# A Nanobody Interface with a (2Fe-2S) Ferredoxin Domain

The starting design was a 125-residue nanobody that lay across a helix and a neighboring strand of its target, a (2Fe-2S) ferredoxin domain-containing protein. All structures and binding effects described here were computed, not measured.

Target sequence: MVIVEVCIGTDCHSKGAYELVRALKSLVKKNNLNDQVVIKGTFCVGHCTKAVSVKVDHDRIYSVEPEKAEEFFNECIKGNLELCRI

Starting nanobody: QVQLVESGGGVVQPGRSLRLSCAASGSGFRIAYEGWYRQAPGKQRELVASIIIFDGRINYADSVKGRFTISRDNSKNTMYLQMNSLKPEDTAVYYCYAETYRRSGNTFDFTGDYWGQGTQVTVSS

Here is the predicted structure of the unmutated complex.
């Protein structure tokens, strides 16, 4: 089970965060990954980033522009490689 | 567990106004996001207006900016869409939508997607 936590709320760089949540949830559904990937919200990931802060599997924090949701999903959530250069 | 009940649709002439309401009912729910969507025959359902509850941010489709106003009465869990200066291209079935959540410590889980049954809006001369 891959846990993806998107920083939402009034902290820094939350603009577009919910749009990113919606995009990621749609991608999980389209790829039939509902049993393997869960998208959650969080009020704090511990660090502000330039774009929307996203934590994957309680591990790395990524900075994701909402318009690049599909690229992030394919490379960092579906893939098992460290090629997440978004 | 959450029911969305829409009202306010109808048939009106171009240039007139309508106000849609969407009352959310149930127990033990919190709303993360609410929106109005519409679907014309043969077209995909599209966002018209939305409110992100966490930060109060409101978004409108370009086609309705300046004409439509979304609002919410939090005490009644009721969302409204004031539709002014209606045009024939606004003809569609209008749906309200809500996504719910449950908070667990510093994180929260999205617990459901709910749609209303739809209300027809027809703008014709």
């Amino acid at each position: 089970m891959v846990i993806v936590e998107v920083c939402i709320g009034t902290d820094c760089h939350s603009k577009g965060a919910y749009e990113l949540v919606r995009a990621l949830k749609s991608l999980v559904k389209k790829n039939n990954l509902n049993d393997q990937v869960v998208i959650k919200g969080t009020f704090c990931v511990g660090h502000c980033t330039k774009a929307v802060s996203v934590k994957v599997d309680h591990d790395r924090i990524y900075s994701v522009e909402p318009e690049k949701a599909e690229e992030f999903f394919n490379e960092c959530i579906k893939g098992n490689l460290e090629l997440c250069r978004i | 567990q959450v029911q969305l009940v829409e009202s306010g649709g109808g048939v009106v002439q171009p240039g007139r106004s309508l106000r849609l309401s969407c009352a959310a009912s149930g127990s033990g729910f919190r709303i993360a996001y609410e929106g109005w969507y519409r679907q014309a025959p043969g077209k995909q359902r599209e966002l018209v207006a939305s409110i992100i509850i966490f930060d109060g941010r409101i978004n409108y489709a370009d086609s309705v900016k300046g004409r439509f106003t979304i609002s919410r009465d939090n005490s009644k869990n009721t969302m409204y869409l004031q539709m002014n200066s209606l045009k024939p291209e606004d003809t569609a079935v209008y749906y309200c939508y809500a996504e719910t959540y449950r908070r667990s410590g510093n994180t929260f889980d999205f617990t459901g997607d709910y749609w209303g049954q739809g209300t027809q809006v027809t703008v014709s001369s």

Numbering runs sequentially along each chain, without an antibody scheme, and residues belong to the nanobody unless marked as the target's.

The third binding loop, CDR3, followed the strand, with Asn106 and Phe108 making backbone hydrogen bonds to target Phe43 and Gly41. Phe110 lay between strand and helix, while Glu99 and Asp113 paired with basic residues on the helix. Tyr33 of CDR1 and Ile52 of CDR2 rested against target Tyr18.

## The helix face and the CDR3 strand

In round 1, p.Glu99Gln was predicted to destabilize the complex greatly. Glu99 had hydrogen-bonded to target Tyr18 and formed salt bridges with target Arg22 and Lys25; the variant could not be placed reliably. Glutamine is similar in size but neutral, so the charge probably mattered. The starting design remained the parent, the best design so far and the basis for the next edit.

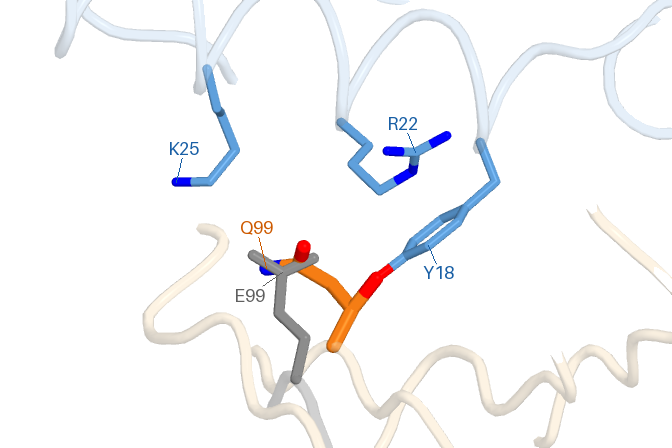
Edit p.Glu99Gln, with the old side chain gray, the new one orange, and target Tyr18, Arg22 and Lys25 blue. These views use one predicted model apiece and draw its polar contacts as dashes; the text follows the consensus of the predictions, so the two can differ.

Round 2 combined p.Asp55Ser, p.Arg103Val and p.Phe108Ile, which together were computed to be favorable and were carried forward. Val103 still touched target Phe43, and Ile108 kept the backbone bond and the packing against target Ile8, Gly41 and Phe43. Position 55 had no stable contact either way. Asn106 and Thr107 gained packing, suggesting a closer-fitting loop, though no single edit could be credited.

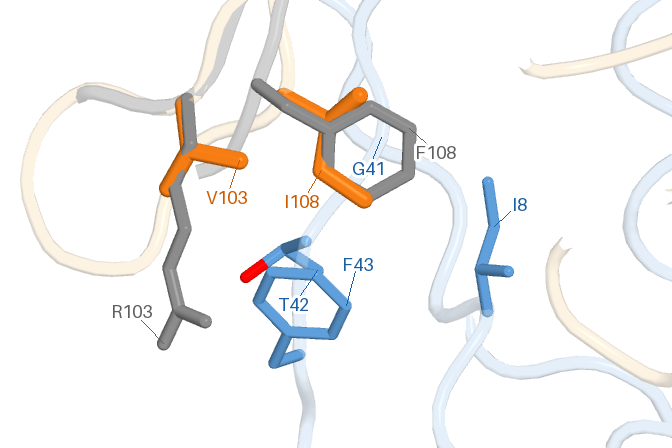
Edits p.Phe108Ile and p.Arg103Val beside target Ile8, Gly41, Thr42 and Phe43.

In round 3, p.Val103Arg, p.Ile108Phe and p.Phe110Tyr left predicted binding about the same, and the parent was retained. The restored residues kept the same partners, and Tyr110 additionally reached target Lys25. Gains and losses elsewhere may have balanced: target Arg22, for example, exchanged contact with nanobody Tyr97 for nanobody Tyr33.

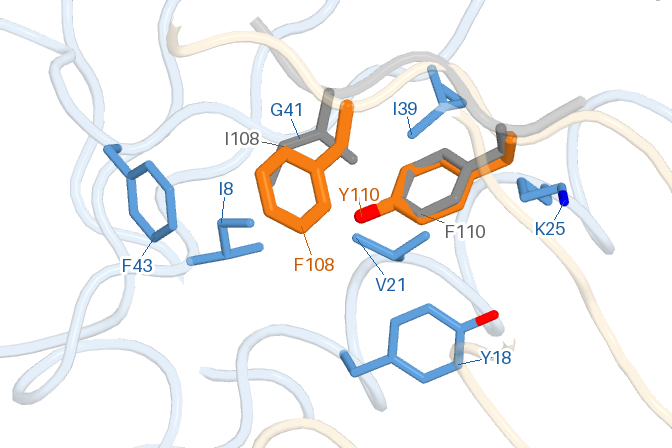
Edits p.Phe110Tyr and p.Ile108Phe among target Ile8, Tyr18, Val21, Lys25 and Phe43.

Round 4 introduced p.Asp113Asn, which was predicted to improve binding and entered the parent. Asp113 had by then only grazed target Arg22, and Asn113 made no lasting contact. Tyr33 and Glu99 now packed against that arginine while Tyr97 released it, and Glu99 lost its bridge to target Lys25. Removing a competing charge may have let the arginine settle.

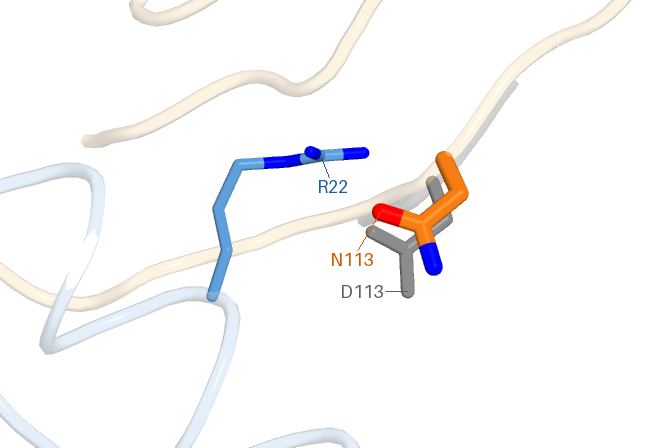
Edit p.Asp113Asn near target Arg22.

## The hydrophobic surface between helix and strand

With p.Tyr33Phe, p.Ile108Arg and p.Asp109Tyr in round 5, the modelled interaction became much weaker. No dependable pose emerged. The edits removed a hydroxyl near target Tyr18 and Arg22, put a charge at a nonpolar contact, and took away the acidic partner of target Lys40. Their effects could not be separated.

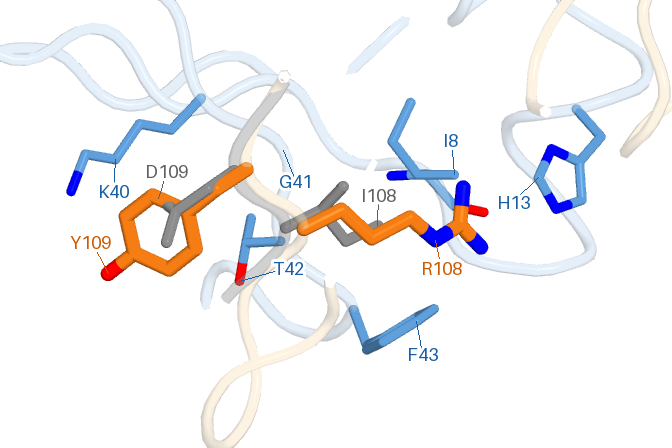
Edits p.Ile108Arg and p.Asp109Tyr laid onto the parent's pose, near target Ile8, Lys40, Gly41 and Phe43.

In round 6, p.Phe110Gln was computed to be strongly unfavorable. The ring had touched target Tyr18, Val21, Ile39, Lys40 and Gly41, whereas glutamine only hydrogen-bonded to target Lys25. Thr107 and Asp109 also lost hold of target Lys40. A polar contact apparently could not replace broad hydrophobic packing.

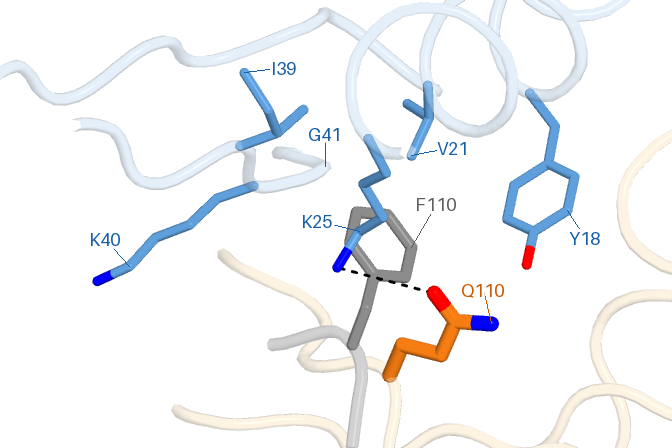
Edit p.Phe110Gln with target Tyr18, Val21, Lys25, Ile39, Lys40 and Gly41.

Round 7 brought together p.Glu99Tyr, p.Asn106Tyr and p.Ile108Tyr and was predicted to impair binding severely. The variant's placement was uncertain. Plausible causes included losing the salt bridge to target Arg22, losing Asn106's side-chain bond to target Thr42, and crowding the strand with rings.

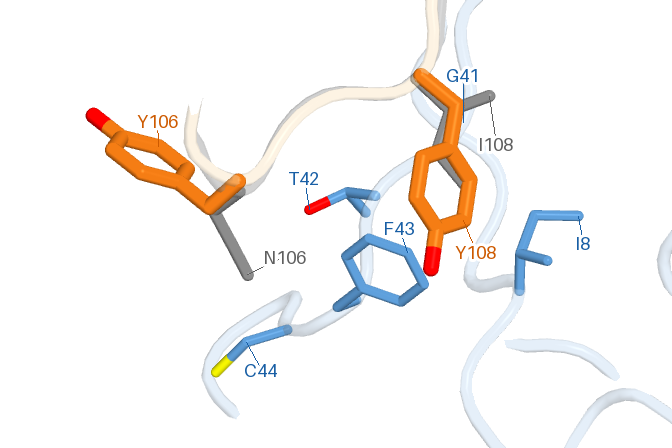
Edits p.Ile108Tyr and p.Asn106Tyr laid onto the parent's pose, near target Ile8, Gly41, Thr42 and Phe43.

In round 8, p.Phe54Ile and p.Phe110Pro were predicted to destabilize the complex greatly, leaving no reliable pose. Both rings had contacted target Tyr18. Proline also restricts the backbone and lacks an amide hydrogen, so it may have distorted CDR3.

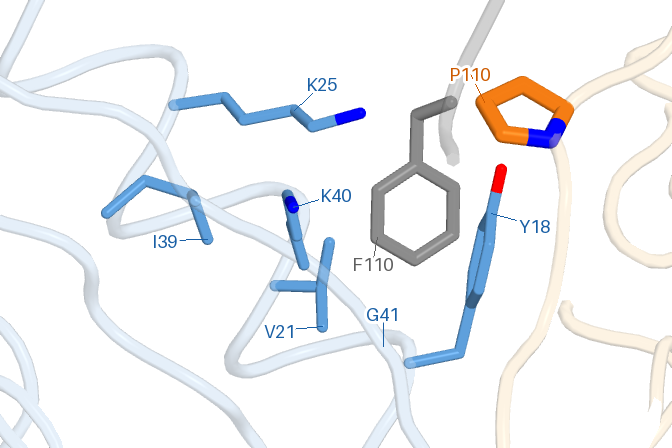
Edit p.Phe110Pro beside target Tyr18, Val21, Ile39 and Lys40.

## The rim of the interface

Round 9 tested p.Arg30Ser, which was computed to be roughly neutral and was not kept. Neither side chain at this CDR1 position engaged the target steadily, consistent with its indifference to the change.

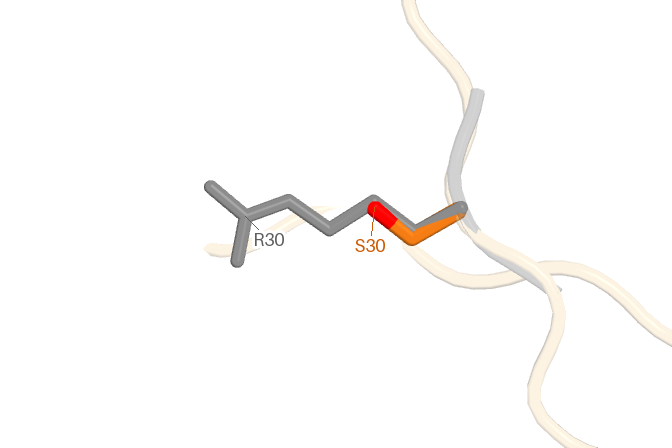
Edit p.Arg30Ser, with no target residue close enough to be drawn.

In round 10, p.Thr100Val and p.Asp109Tyr made the modelled interaction stronger, and both joined the parent. Position 109 traded its salt bridge with target Lys40 for packing against the same residue, whose long hydrocarbon stem can suit an aromatic ring. Position 100 made no persistent contact before or after, but valine favors extended backbones and might have steadied the loop. Either edit could have been responsible.

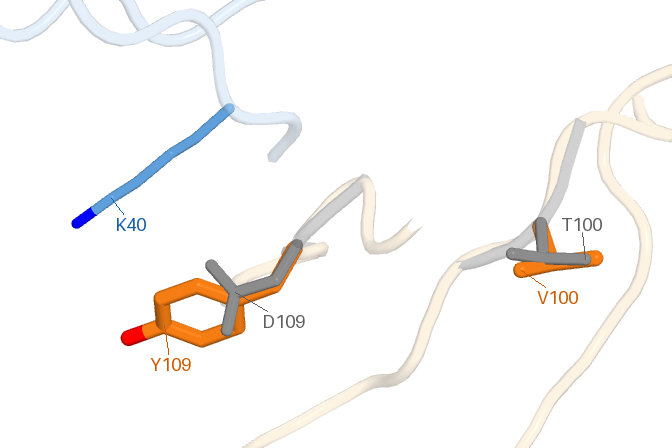
Edits p.Asp109Tyr and p.Thr100Val with target Lys40.

## Around target Tyr18, Arg22 and Ile8

Round 11 paired p.Ile108Phe with p.Phe110Tyr and was computed to be highly unfavorable. Phe108 kept isoleucine's partners, but Tyr110 lost target Ile8 and Ile39 while gaining target Lys25. Phe54 and Val103 also lost packing. Both edits had been tolerated in round 3, alongside Arg103 and in an earlier parent, so their cost appeared to depend on context.

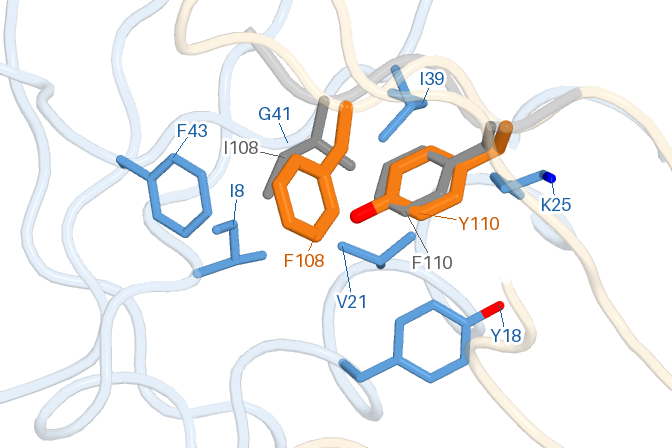
Edits p.Phe110Tyr and p.Ile108Phe with target Ile8, Tyr18, Lys25, Ile39 and Phe43.

In round 12, p.Tyr33Glu was predicted to impair binding sharply. Tyrosine had packed against target Tyr18 and Arg22. Glu33 hydrogen-bonded to the first and formed a salt bridge with the second, but Glu99 lost its own bridge there and turned to target Lys25. The new acid seemed to displace an existing pairing while giving up aromatic surface.

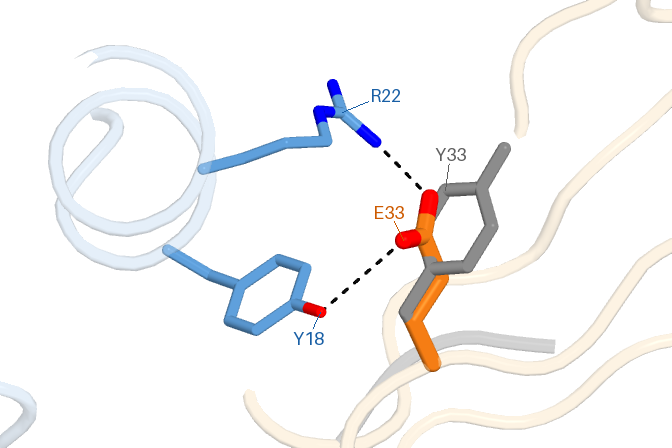
Edit p.Tyr33Glu beside target Tyr18 and Arg22.

Round 13, p.Glu99Ile, made the modelled interaction far weaker, with no well-defined pose. Isoleucine can neither hydrogen-bond to target Tyr18 nor pair with target Arg22. As in round 1, the result pointed to a need for the carboxylate.

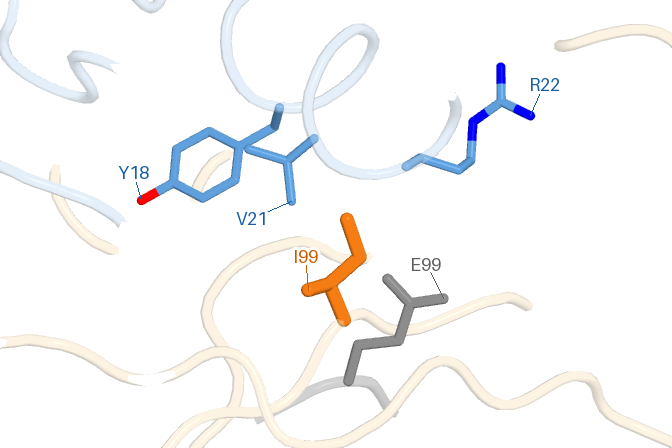
Edit p.Glu99Ile near target Tyr18, Val21 and Arg22.

In round 14, p.Ala32Ile, p.Ile108Leu and p.Phe110Tyr were predicted to destabilize the complex greatly. Ala32 had touched target Tyr18, where a larger residue might not fit, but without a trustworthy pose the cause remained unresolved.

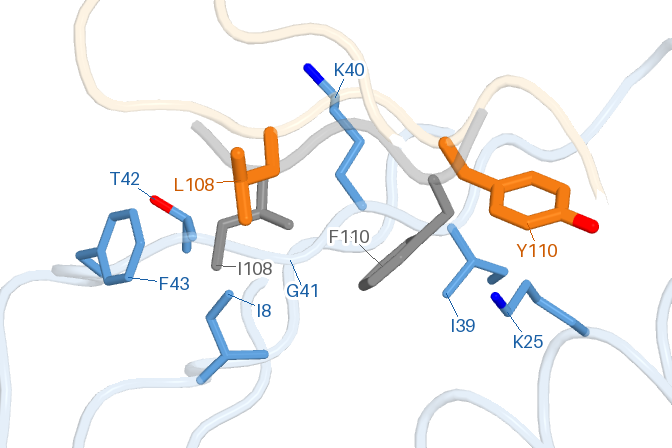
Edits p.Phe110Tyr and p.Ile108Leu among target Ile8, Lys25, Ile39, Gly41 and Phe43.

Round 15 combined p.Arg57Asn and p.Ile108Arg, which were computed to be strongly unfavorable. Arg57 had formed a salt bridge with target Glu19 and bonded to the backbone of target Ser14; asparagine offered only a hydrogen bond to that glutamate. Arg108 kept isoleucine's contacts and added bonds to the backbone of target Ile8 and Thr42. The lost ion pair, the cost of burying a charge, or both may have outweighed these additions.

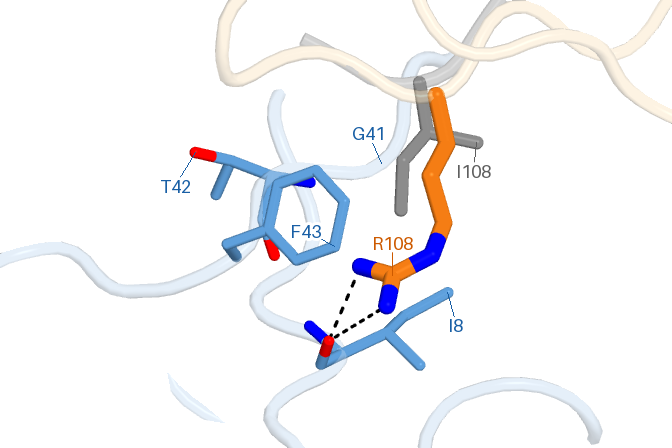
Edit p.Ile108Arg with target Ile8, Gly41, Thr42 and Phe43.

In round 16, p.Tyr33Asp was predicted to impair binding severely. Aspartate still touched target Tyr18 but no longer reached target Arg22, and Phe110 lost contact with target Ile39 and Gly41. Together with round 12, this suggested that an acid could not stand in for the ring.

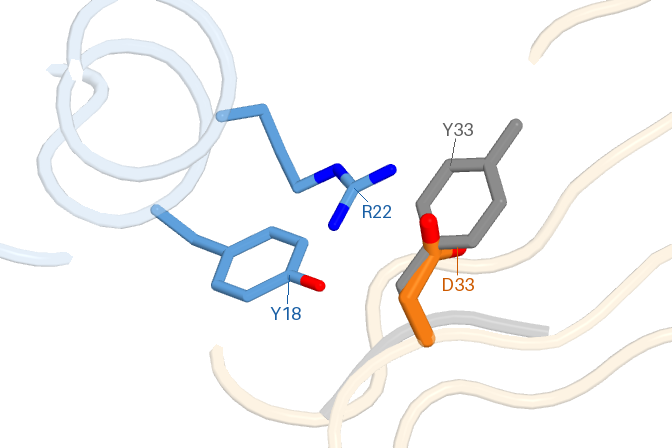
Edit p.Tyr33Asp beside target Tyr18 and Arg22.

With p.Phe110Tyr alone in round 17, the modelled interaction became much weaker. Position 110 lost target Ile8 and Ile39, and Phe54 lost target Tyr18. In this parent, the added hydroxyl probably shifted the ring out of its nonpolar seat.

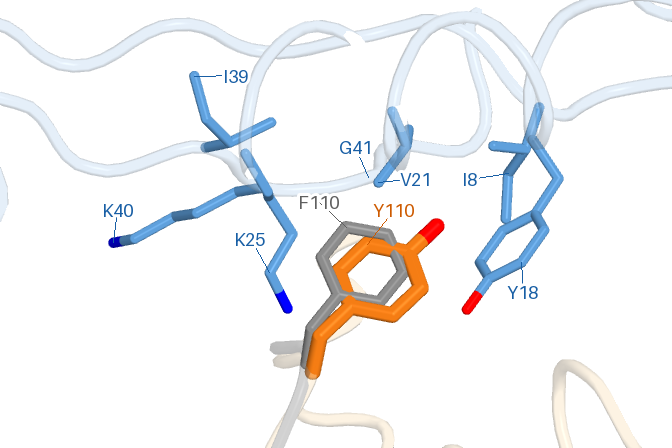
Edit p.Phe110Tyr among target Ile8, Tyr18, Val21, Lys25 and Ile39.

## The whole interface

The best design came from round 10 and was predicted to bind far better than the start. It carried p.Asp55Ser, p.Thr100Val, p.Arg103Val, p.Phe108Ile, p.Asp109Tyr and p.Asp113Asn.

Final nanobody: QVQLVESGGGVVQPGRSLRLSCAASGSGFRIAYEGWYRQAPGKQRELVASIIIFSGRINYADSVKGRFTISRDNSKNTMYLQMNSLKPEDTAVYYCYAEVYRVSGNTIYFTGNYWGQGTQVTVSS

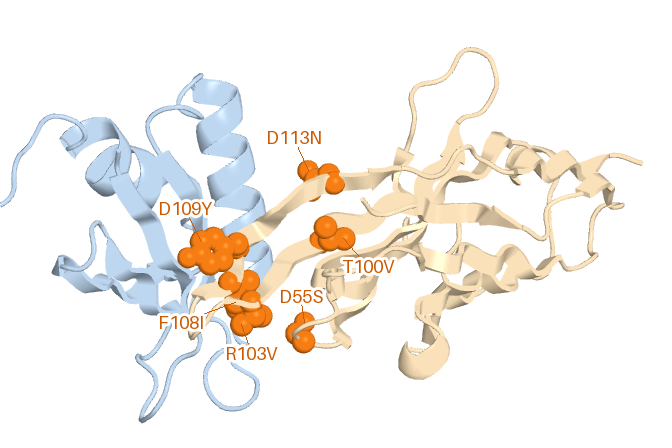
The final complex, with the target pale blue, the nanobody pale orange, and side chains that differ from the start as orange spheres.

On the helix, the predictions favored an acid at position 99 and an aromatic ring at 33, both engaging target Tyr18 and Arg22. Between helix and strand they favored phenylalanine at 110. Single edits supported each of these choices.

Evidence from combined edits was less direct. It favored backbone pairing through Asn106 and a hydrophobic Ile108, flanked by uncharged packing residues at 103 and 109, with Arg57 facing target Glu19.

The predictions argued against removing the charge at 99, placing an acid at 33 or keeping one at 113, and making 110 polar, where even tyrosine was tolerated in only one setting. Arginine at 108 was also suspect, although it was never tested alone.